Biochemist: The site on this DUF5615 domain-containing protein is mostly helical, with greasy side chains scattered among charged ones. How does a binder cover the first kind without stranding the second away from water?

The target sequence is: MRLILDENLPSDVKEEVIEFHEAEDFVDIDEEFEGMLDFKIVDMMDEGDLMITRDKELHENLLDTGRKSVYYDIERKNLVDIQIKITYYLKGYDNERVHESLEENQHVKEGKTQLRERFEELKKENAELRSRVNVLEGKLESVLKTAESAFEEKED

The starting 64-residue minibinder is: SEEFLKEVEKKFDVLQDIQDQLADISIEIAETGSKEAKKERKKLVIELVDNLDELYIIKQQVNQ

Co-folded model of the target and the binder:
Amino acid sequence: MRLILDENLPSDVKEEVIEFHEAEDFVDIDEEFEGMLDFKIVDMMDEGDLMITRDKELHENLLDTGRKSVYYDIERKNLVDIQIKITYYLKGYDNERVHESLEENQHVKEGKTQLRERFEELKKENAELRSRVNVLEGKLESVLKTAESAFEEKED
Amino acid sequence: SEEFLKEVEKKFDVLQDIQDQLADISIEIAETGSKEAKKERKKLVIELVDNLDELYIIKQQVNQ
């Protein structure tokens, strides 16, 4: 997987991403293609390329066209999220799978709570259904006893 | 089943523990720049992804 390092990434971020990926195959836009327009950079991307960018609009456009992209938010300094995405892309997962996994990671506590709540709801529904079945079985048994008694009286 | 739920909840707990360790190691890296801490961060990220994959597989089995 070739990394495309977009313009204006902090040098320390670029170093961390290259070191993490152990990348021998990367393109640093600031060094190799300074001043290149975004559409030309996008055109040069092959199927296996991953863009790392600070440009949220470029990031979203890349994902919309089926290309691989990771957004770096300078305010959040989300380097761990980038490393997670890189790891998923290296496993060959598509953008939809990567997105789902990142969402799951961001909401682990909420996911656990929602699972417990859904389980308790299902337990309540099962208890209610079991109660309704017991009532219906009792009514059926009563009807059968009534019919049985009627036949016994006719045999006199 | 309650046993299955507890097993899945345990996987959420493992994920949260890894997230807490990643937060701690990220602070250490920011303060010291330690190469050993960066290697530990990489290990933790790989563990996190592996555990997220396990959870994904479980969710697919439940939705059958």

Structural biologist: It begins by laying two helices against the site. All structures and binding outcomes here are computed rather than measured.

Biochemist: Binder Lys59, in the second helix, forms a salt bridge with target Glu104. Could Lys59Arg weaken the interaction?

Structural biologist: Unlikely; predicted binding stays similar. Arginine keeps the bridge and rests against Glu104, so either positive side chain seems to serve. The starting design remains the running best.

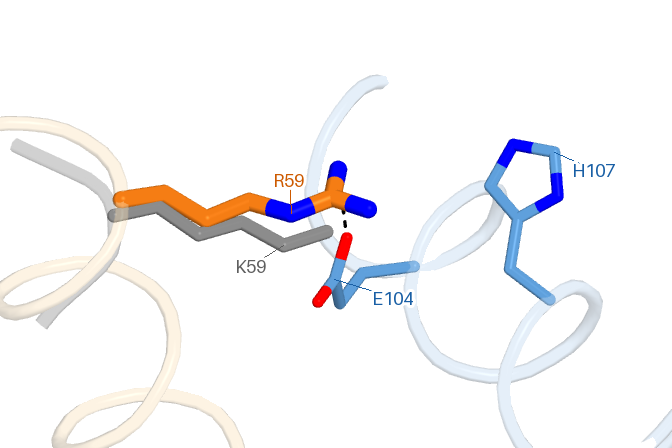
Lys59Arg beside target Glu104 and His107, with the old side chain gray, the new one orange and target residues blue. Each close-up shows one of several predicted models, with close polar atoms joined by dashes; the text follows the consensus of the predictions, so the two can differ.

Biochemist: Suppose someone swaps in Leu5Tyr, Lys42Met and Val49Ile. Leu5 touches target Leu115 and Phe119; Lys42 meets target Phe20, hydrogen-bonds to its backbone and pairs with Glu22; Val49 sits among target Ile84, Thr87, Tyr88 and Lys91. Is that an upgrade?

Structural biologist: Yes, a predicted upgrade, and the new running best. Tyr5 adds a hydrogen bond to target Arg116, Met42 lies against target Phe20 and His21, and Ile49 keeps the same neighbours. Binder Lys38 and Lys39 also reach Phe20. Covering that ring may help, but no single mutation can take the credit.

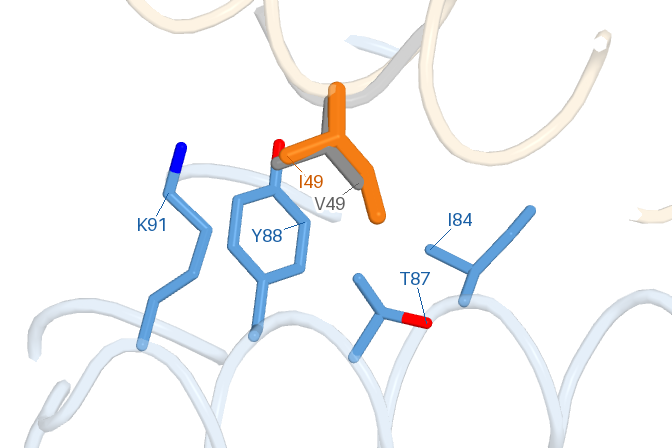
Val49Ile with target Ile84, Thr87, Tyr88 and Lys91.

Biochemist: Label Ser1Pro, Met42His and Leu52Gln together as gain, loss or neutral. Ser1 only grazes target Phe119, Met42 covers target Phe20 and His21, and Leu52 touches target Asn105.

Structural biologist: A predicted loss. Pro1 has no lasting contact, His42 touches target Phe20 and bonds to its backbone, and Gln52 bonds to target Tyr88 beside Ser101. The new hydrogen bonds may not repay the cost of stripping water from polar groups.

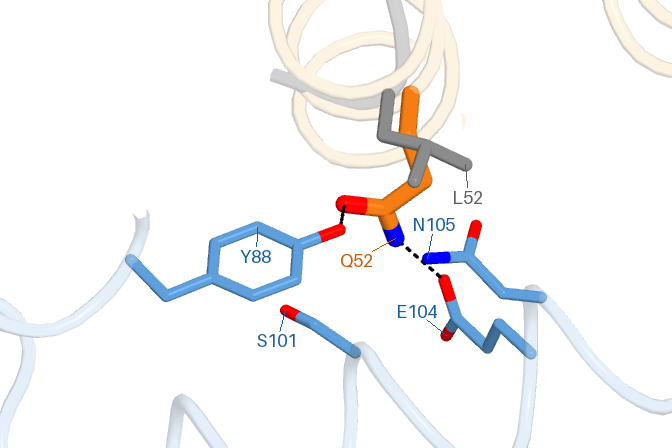
Leu52Gln with target Tyr88, Ser101, Glu104 and Asn105.

Biochemist: Binder Glu9 touches target Lys112 and pairs with Arg116, while binder Leu52 and Lys59 meet target Asn105 and Glu104. Could Glu9Phe, Leu52Lys and Lys59Phe weaken the interaction?

Structural biologist: Yes, predicted binding falls sharply. Phe9 meets target Leu115, Arg116 and Phe119, Phe59 meets target Val108, Gly111 and Leu115, and Lys52 bonds to target Asn105. The added greasy contact apparently cannot offset the lost salt bridges and a charge at position 52, though these effects are inseparable here.

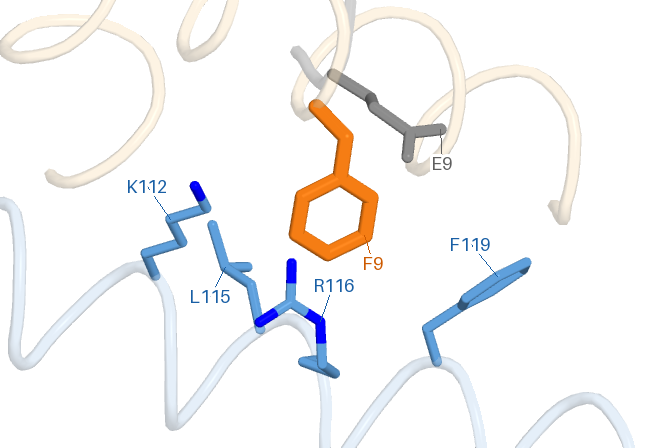
Glu9Phe with target Lys112, Leu115, Arg116 and Phe119.

Biochemist: Suppose Glu9Gln alone removes the charge facing target Lys112 and Arg116. Would that be an upgrade?

Structural biologist: No, more of a wash in the predictions. Gln9 has no persistent partner, suggesting that this salt bridge contributes little, as is common for ion pairs exposed to water.

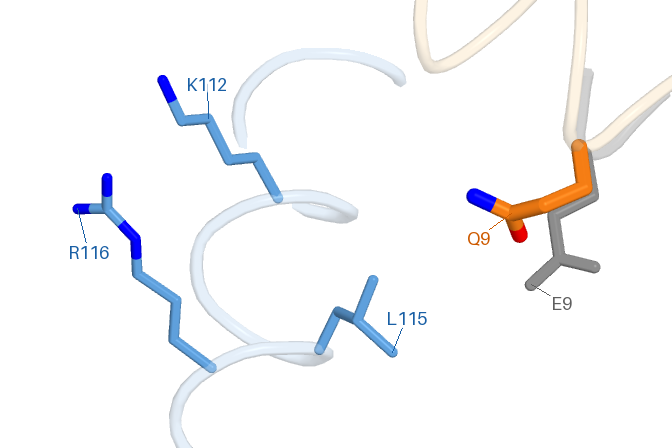
Glu9Gln with target Lys112, Leu115 and Arg116.

Biochemist: Binder Tyr5 lies against target Leu115 and Phe119 and bonds to Arg116. Is Tyr5Asp a gain, a loss or neutral?

Structural biologist: A predicted gain, so it becomes the running best. Asp5 makes no lasting target contact, while binder Phe12 picks up target His107. The contacts don't really explain the improvement, though they suggest that tyrosine's interactions are dispensable.

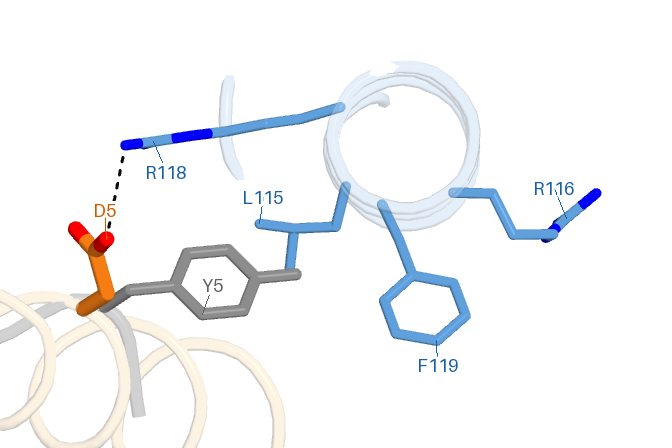
Tyr5Asp with target Leu115, Arg116, Arg118 and Phe119.

Biochemist: Binder Leu48 rests on target Ile84. Could Leu48Tyr weaken the interaction?

Structural biologist: Yes, it is expected to. Tyrosine keeps Ile84 and hydrogen-bonds to target Asn105, but the binder shifts and its Gln19 loses its own bonds to Asn105. The larger ring may be hard to accommodate among these neighbours.

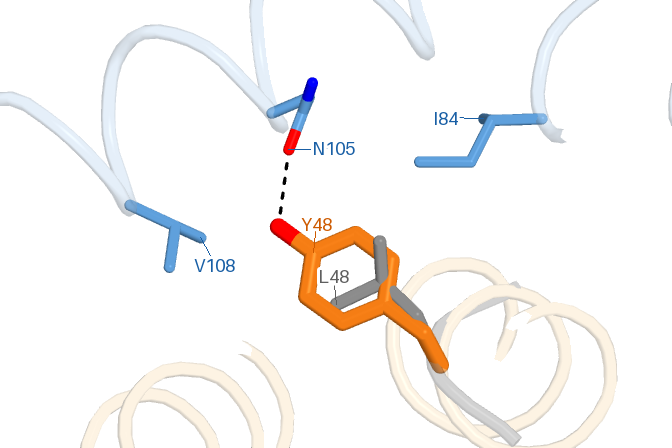
Leu48Tyr with target Ile84, Asn105 and Val108.

Biochemist: Suppose a candidate carries Asp5Leu, Lys38Arg and Leu52Gln. Asp5 has no partner, Lys38 pairs with target Glu16 and touches Phe20, and Leu52 lies against target Glu104 and Asn105. An upgrade?

Structural biologist: No, a large predicted downgrade. Leu5 reaches target Leu115, Arg116 and Phe119, Arg38 adds a bridge to target Glu19, and Gln52 bonds to target Tyr88, Asn105 and the Ser101 backbone. Glutamine at 52 again accompanies a loss, but giving up Asp5 may matter too.

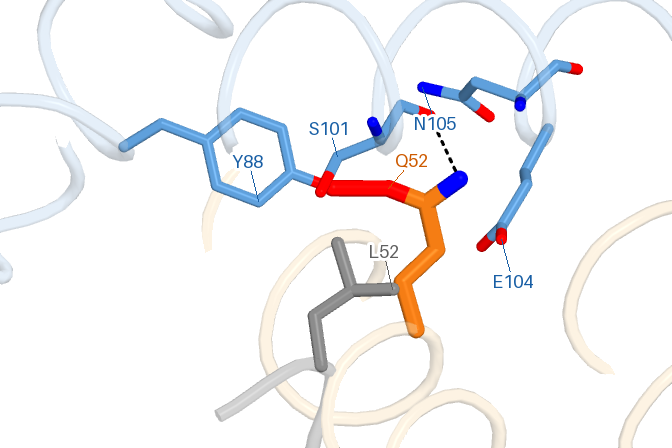
Leu52Gln amid target Tyr88, Ser101, Glu104 and Asn105.

Biochemist: How would you label Lys38Arg alone, replacing the lysine beside target Glu16 and Phe20?

Structural biologist: Neutral, as modelled. Arginine keeps both partners and adds target Glu19, while binder Arg41 loses its bond to target Gln83. Those changes may cancel, and the running best stays as it is.

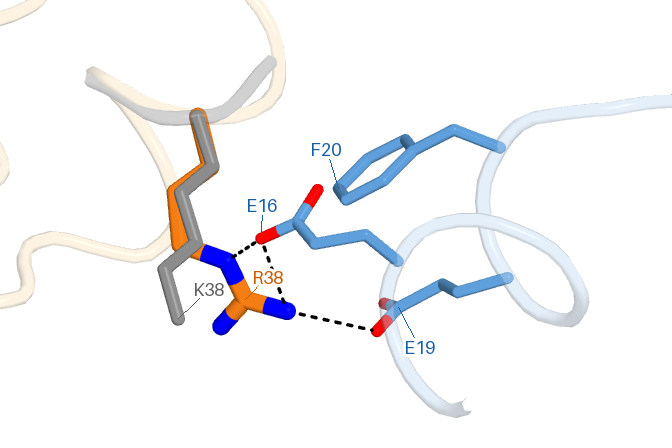
Lys38Arg with target Glu16, Glu19 and Phe20.

Biochemist: Binder Phe12 touches target His107 and Val108, binder Leu15 shares Val108, and binder Asp50 pairs with target Lys91. Could Phe12His, Leu15Tyr and Asp50Phe weaken binding?

Structural biologist: Yes, severely, by prediction. The candidate cannot be placed reliably on the target, so its new contacts are unknown. Making the cover over Val108 more polar while removing a salt bridge is a plausible cause.

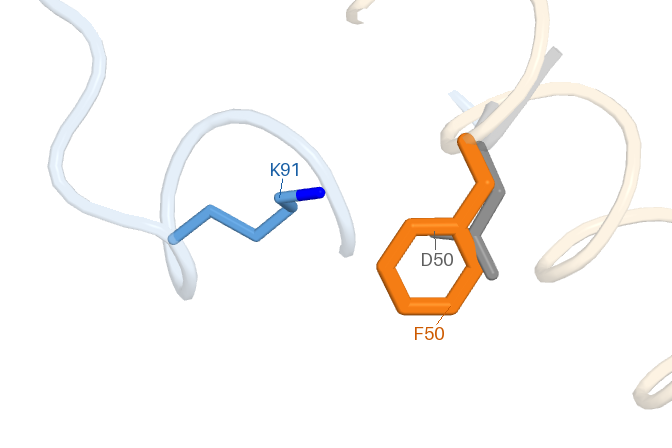
Asp50Phe near target Lys91, with the variant laid onto the earlier design's pose.

Biochemist: Binder Arg41 pairs with target Glu16, lies along Leu79 and Val80, and bonds to Gln83. Suppose someone swaps in Arg41His. Would that be an upgrade?

Structural biologist: No, a steep downgrade in computed binding. Histidine touches target Phe20 and Val80 but makes neither polar interaction. Short and mostly uncharged, it probably cannot replace a side chain that crosses a greasy patch to deliver a positive charge.

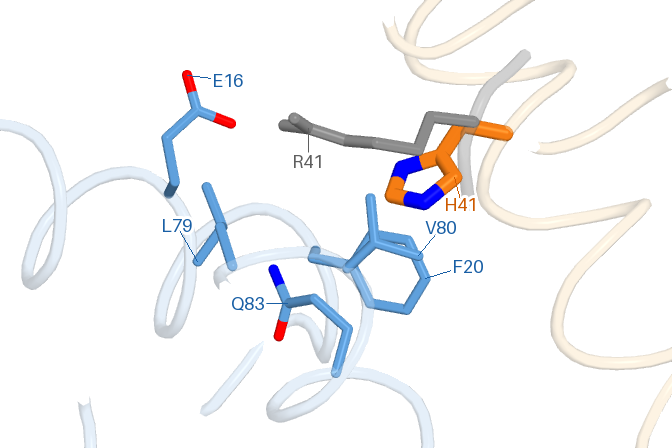
Arg41His with target Glu16, Phe20, Leu79, Val80 and Gln83.

Biochemist: Label Gln19Val, Lys35Glu and Leu52Phe together. Gln19 bonds to target Asn105 and touches Lys109, Lys35 pairs with target Glu19, and Leu52 meets target Glu104 and Asn105.

Structural biologist: A large predicted loss, with the binder displaced. Val19 loses touch with the target, Glu35 brings a negative charge near target Glu19, and Phe52 meets target Asn105 and Val108. Lost hydrogen bonds, repulsion and bulk could each contribute.

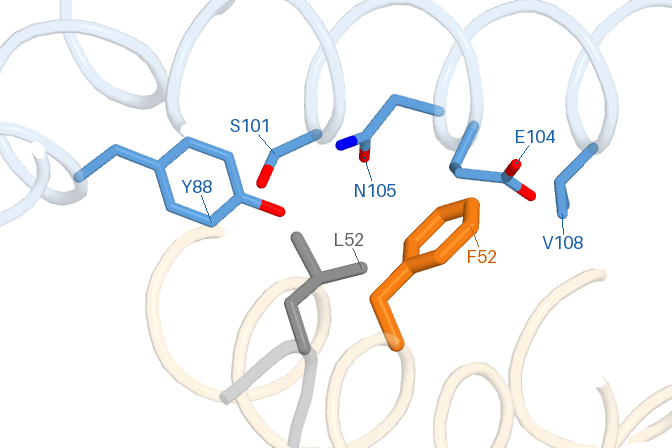
Leu52Phe with target Tyr88, Ser101, Glu104, Asn105 and Val108.

Biochemist: Could Phe12Met weaken the interaction, replacing the ring against target His107 and Val108?

Structural biologist: Unlikely; modelled binding stays similar. Methionine gives up His107 but still covers Val108, so a flexible nonpolar side chain seems sufficient. The running best keeps phenylalanine.

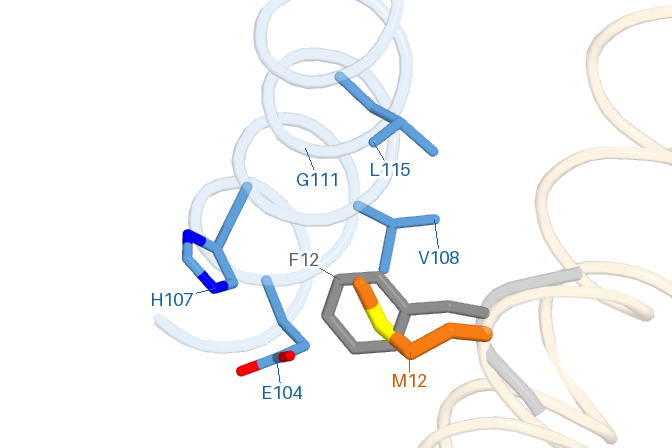
Phe12Met with target Glu104, His107, Val108, Gly111 and Leu115.

Biochemist: Suppose Leu48Ile, Leu52Met and Asp53Glu come together. Leu48 touches target Ile84, Leu52 touches target Glu104 and Asn105, and Asp53 bridges target Lys91 and Arg97 while bonding to Tyr93. An upgrade?

Structural biologist: No, a predicted downgrade. Ile48 leaves Ile84 and merely brushes Asn105, Met52 adds target Val108, and Glu53 keeps Lys91 and Tyr93 but loses Arg97. These mutations preserve chemical character, so shape and reach probably matter along this stretch.

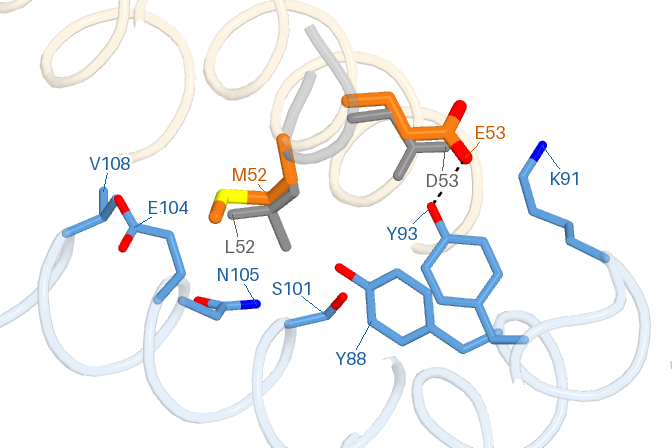
Leu52Met and Asp53Glu with target Tyr88, Lys91, Tyr93, Ser101, Glu104, Asn105 and Val108.

Biochemist: Gain, loss or neutral for Lys38Arg, Leu48Tyr and Ile49Val? Lys38 meets target Glu16 and Phe20, Leu48 meets target Ile84, and Ile49 sits among target Ile84, Thr87, Tyr88 and Lys91.

Structural biologist: A predicted gain, and all three pass into the running best. Arg38 adds target Glu19, Tyr48 bonds to target Asn105 as binder Gln19 again lets go, and Val49 keeps isoleucine's neighbours. Binder Leu52 and Tyr56 gain target Tyr88 and Glu100, respectively. Alone, Lys38Arg is neutral and Leu48Tyr unfavorable, so context matters. Perhaps the smaller valine lets the tyrosine settle, but no candidate isolates that.

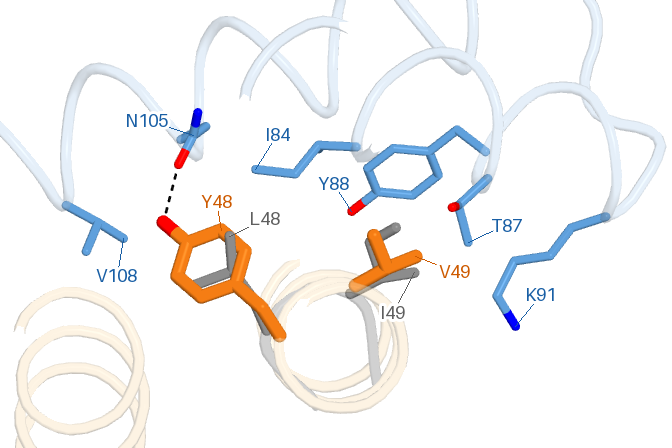
Ile49Val and Leu48Tyr with target Ile84, Thr87, Tyr88, Lys91, Asn105 and Val108.

Biochemist: Binder Lys59 now both rests against and pairs with target Glu104. Could Lys59Arg weaken binding in this setting?

Structural biologist: Unlikely; the prediction is again about the same. Arginine reproduces both interactions and apparently offers nothing extra, so lysine stays.

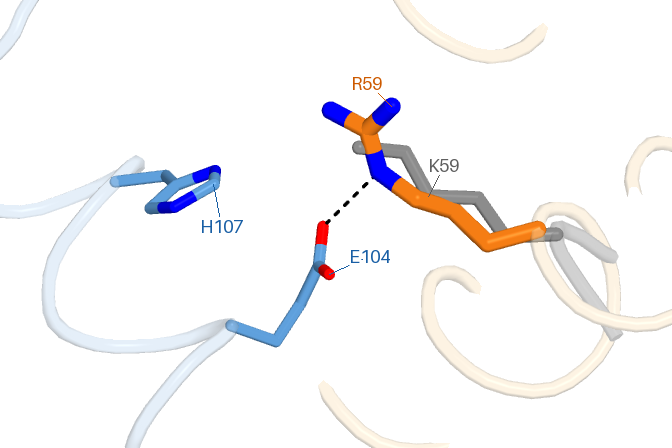
Lys59Arg with target Glu104 and His107.

Biochemist: Suppose Met42Tyr replaces the methionine lying on target Phe20 and His21. Would that be an upgrade?

Structural biologist: No, computed binding is a wash. Tyrosine keeps both contacts and bonds to the Phe20 backbone, perhaps only replacing a bond to water. Methionine stays.

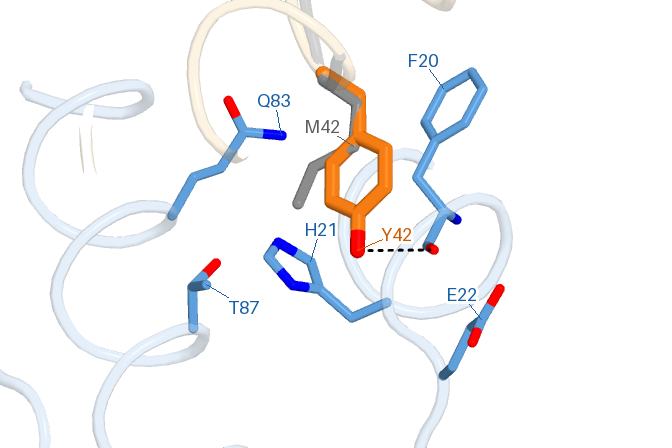
Met42Tyr with target Phe20, His21, Glu22, Gln83 and Thr87.

Biochemist: Binder Val45 sits against target Gln83 and Ile84. Which label fits Val45Leu?

Structural biologist: Loss, and a large one in the predictions. Leucine touches the same residues, while binder Arg41 loses target Val80 and the binder's Asp53 backbone gains a bond to target Tyr88. The contacts hardly explain so big a drop; possibly the longer side chain wedges apart closely fitted helices.

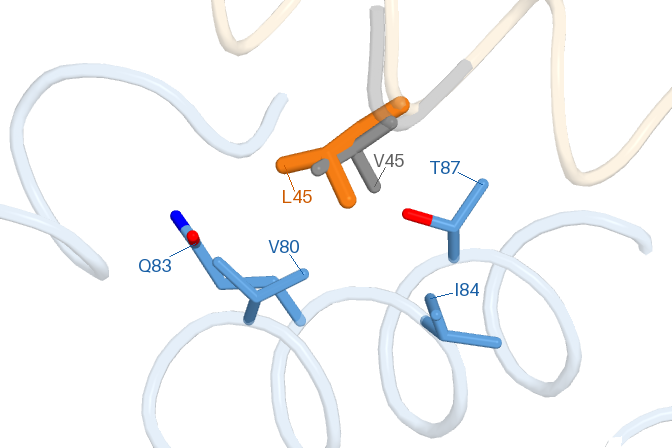
Val45Leu with target Val80, Gln83, Ile84 and Thr87.

Biochemist: Which candidate is best overall?

Structural biologist: The one differing from the start by Leu5Asp, Lys38Arg, Lys42Met and Leu48Tyr, with position 49 back at valine. Its predicted binding is far better than the starting design's, and its interface is modelled with confidence.

Its sequence is: SEEFDKEVEKKFDVLQDIQDQLADISIEIAETGSKEARKERMKLVIEYVDNLDELYIIKQQVNQ

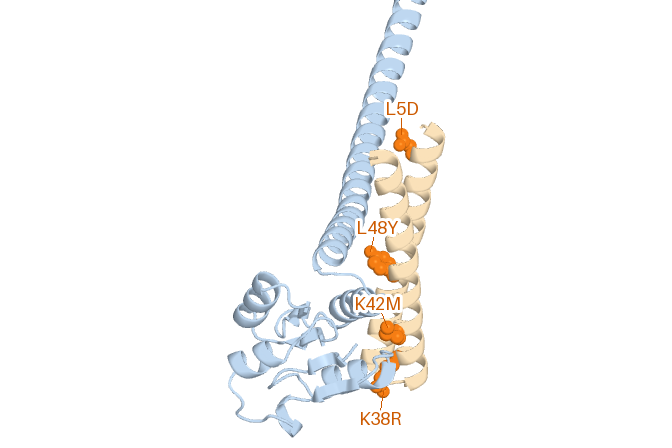
The whole final complex, with the target pale blue, the binder pale orange and side chains that differ from the start as orange spheres.

Biochemist: So what does this target want from a binder?

Structural biologist: The predictions favor an interface carried mainly by the second helix, with a closely fitted nonpolar middle flanked by matching charges. At one end, binder Lys35, Arg38 and especially Arg41 face target Glu16 and Glu19, while methionine or tyrosine at 42 covers target Phe20 and His21. In the middle, they favor small valines at 45 and 49 against target Ile84, and leucine at 52. Tyrosine at 48 is favored only in company with Arg38 and Val49.

Farther along, binder Asp50 and Asp53 meet target Lys91 and Arg97, and either lysine or arginine at 59 meets target Glu104. On the first helix, nonpolar side chains at 12 and 15 cover target Val108, while position 5 fares better as aspartate than as tyrosine.

The predictions argue against histidine at 41 and leucine at 45. They also suggest caution with an acid at 35, more polar residues at 12 and 15, or replacing Leu52, although that evidence comes only from combined mutations. Extra hydrogen bonds and salt bridges are no reliable route to better predicted binding here; preserving the fit appears to matter more.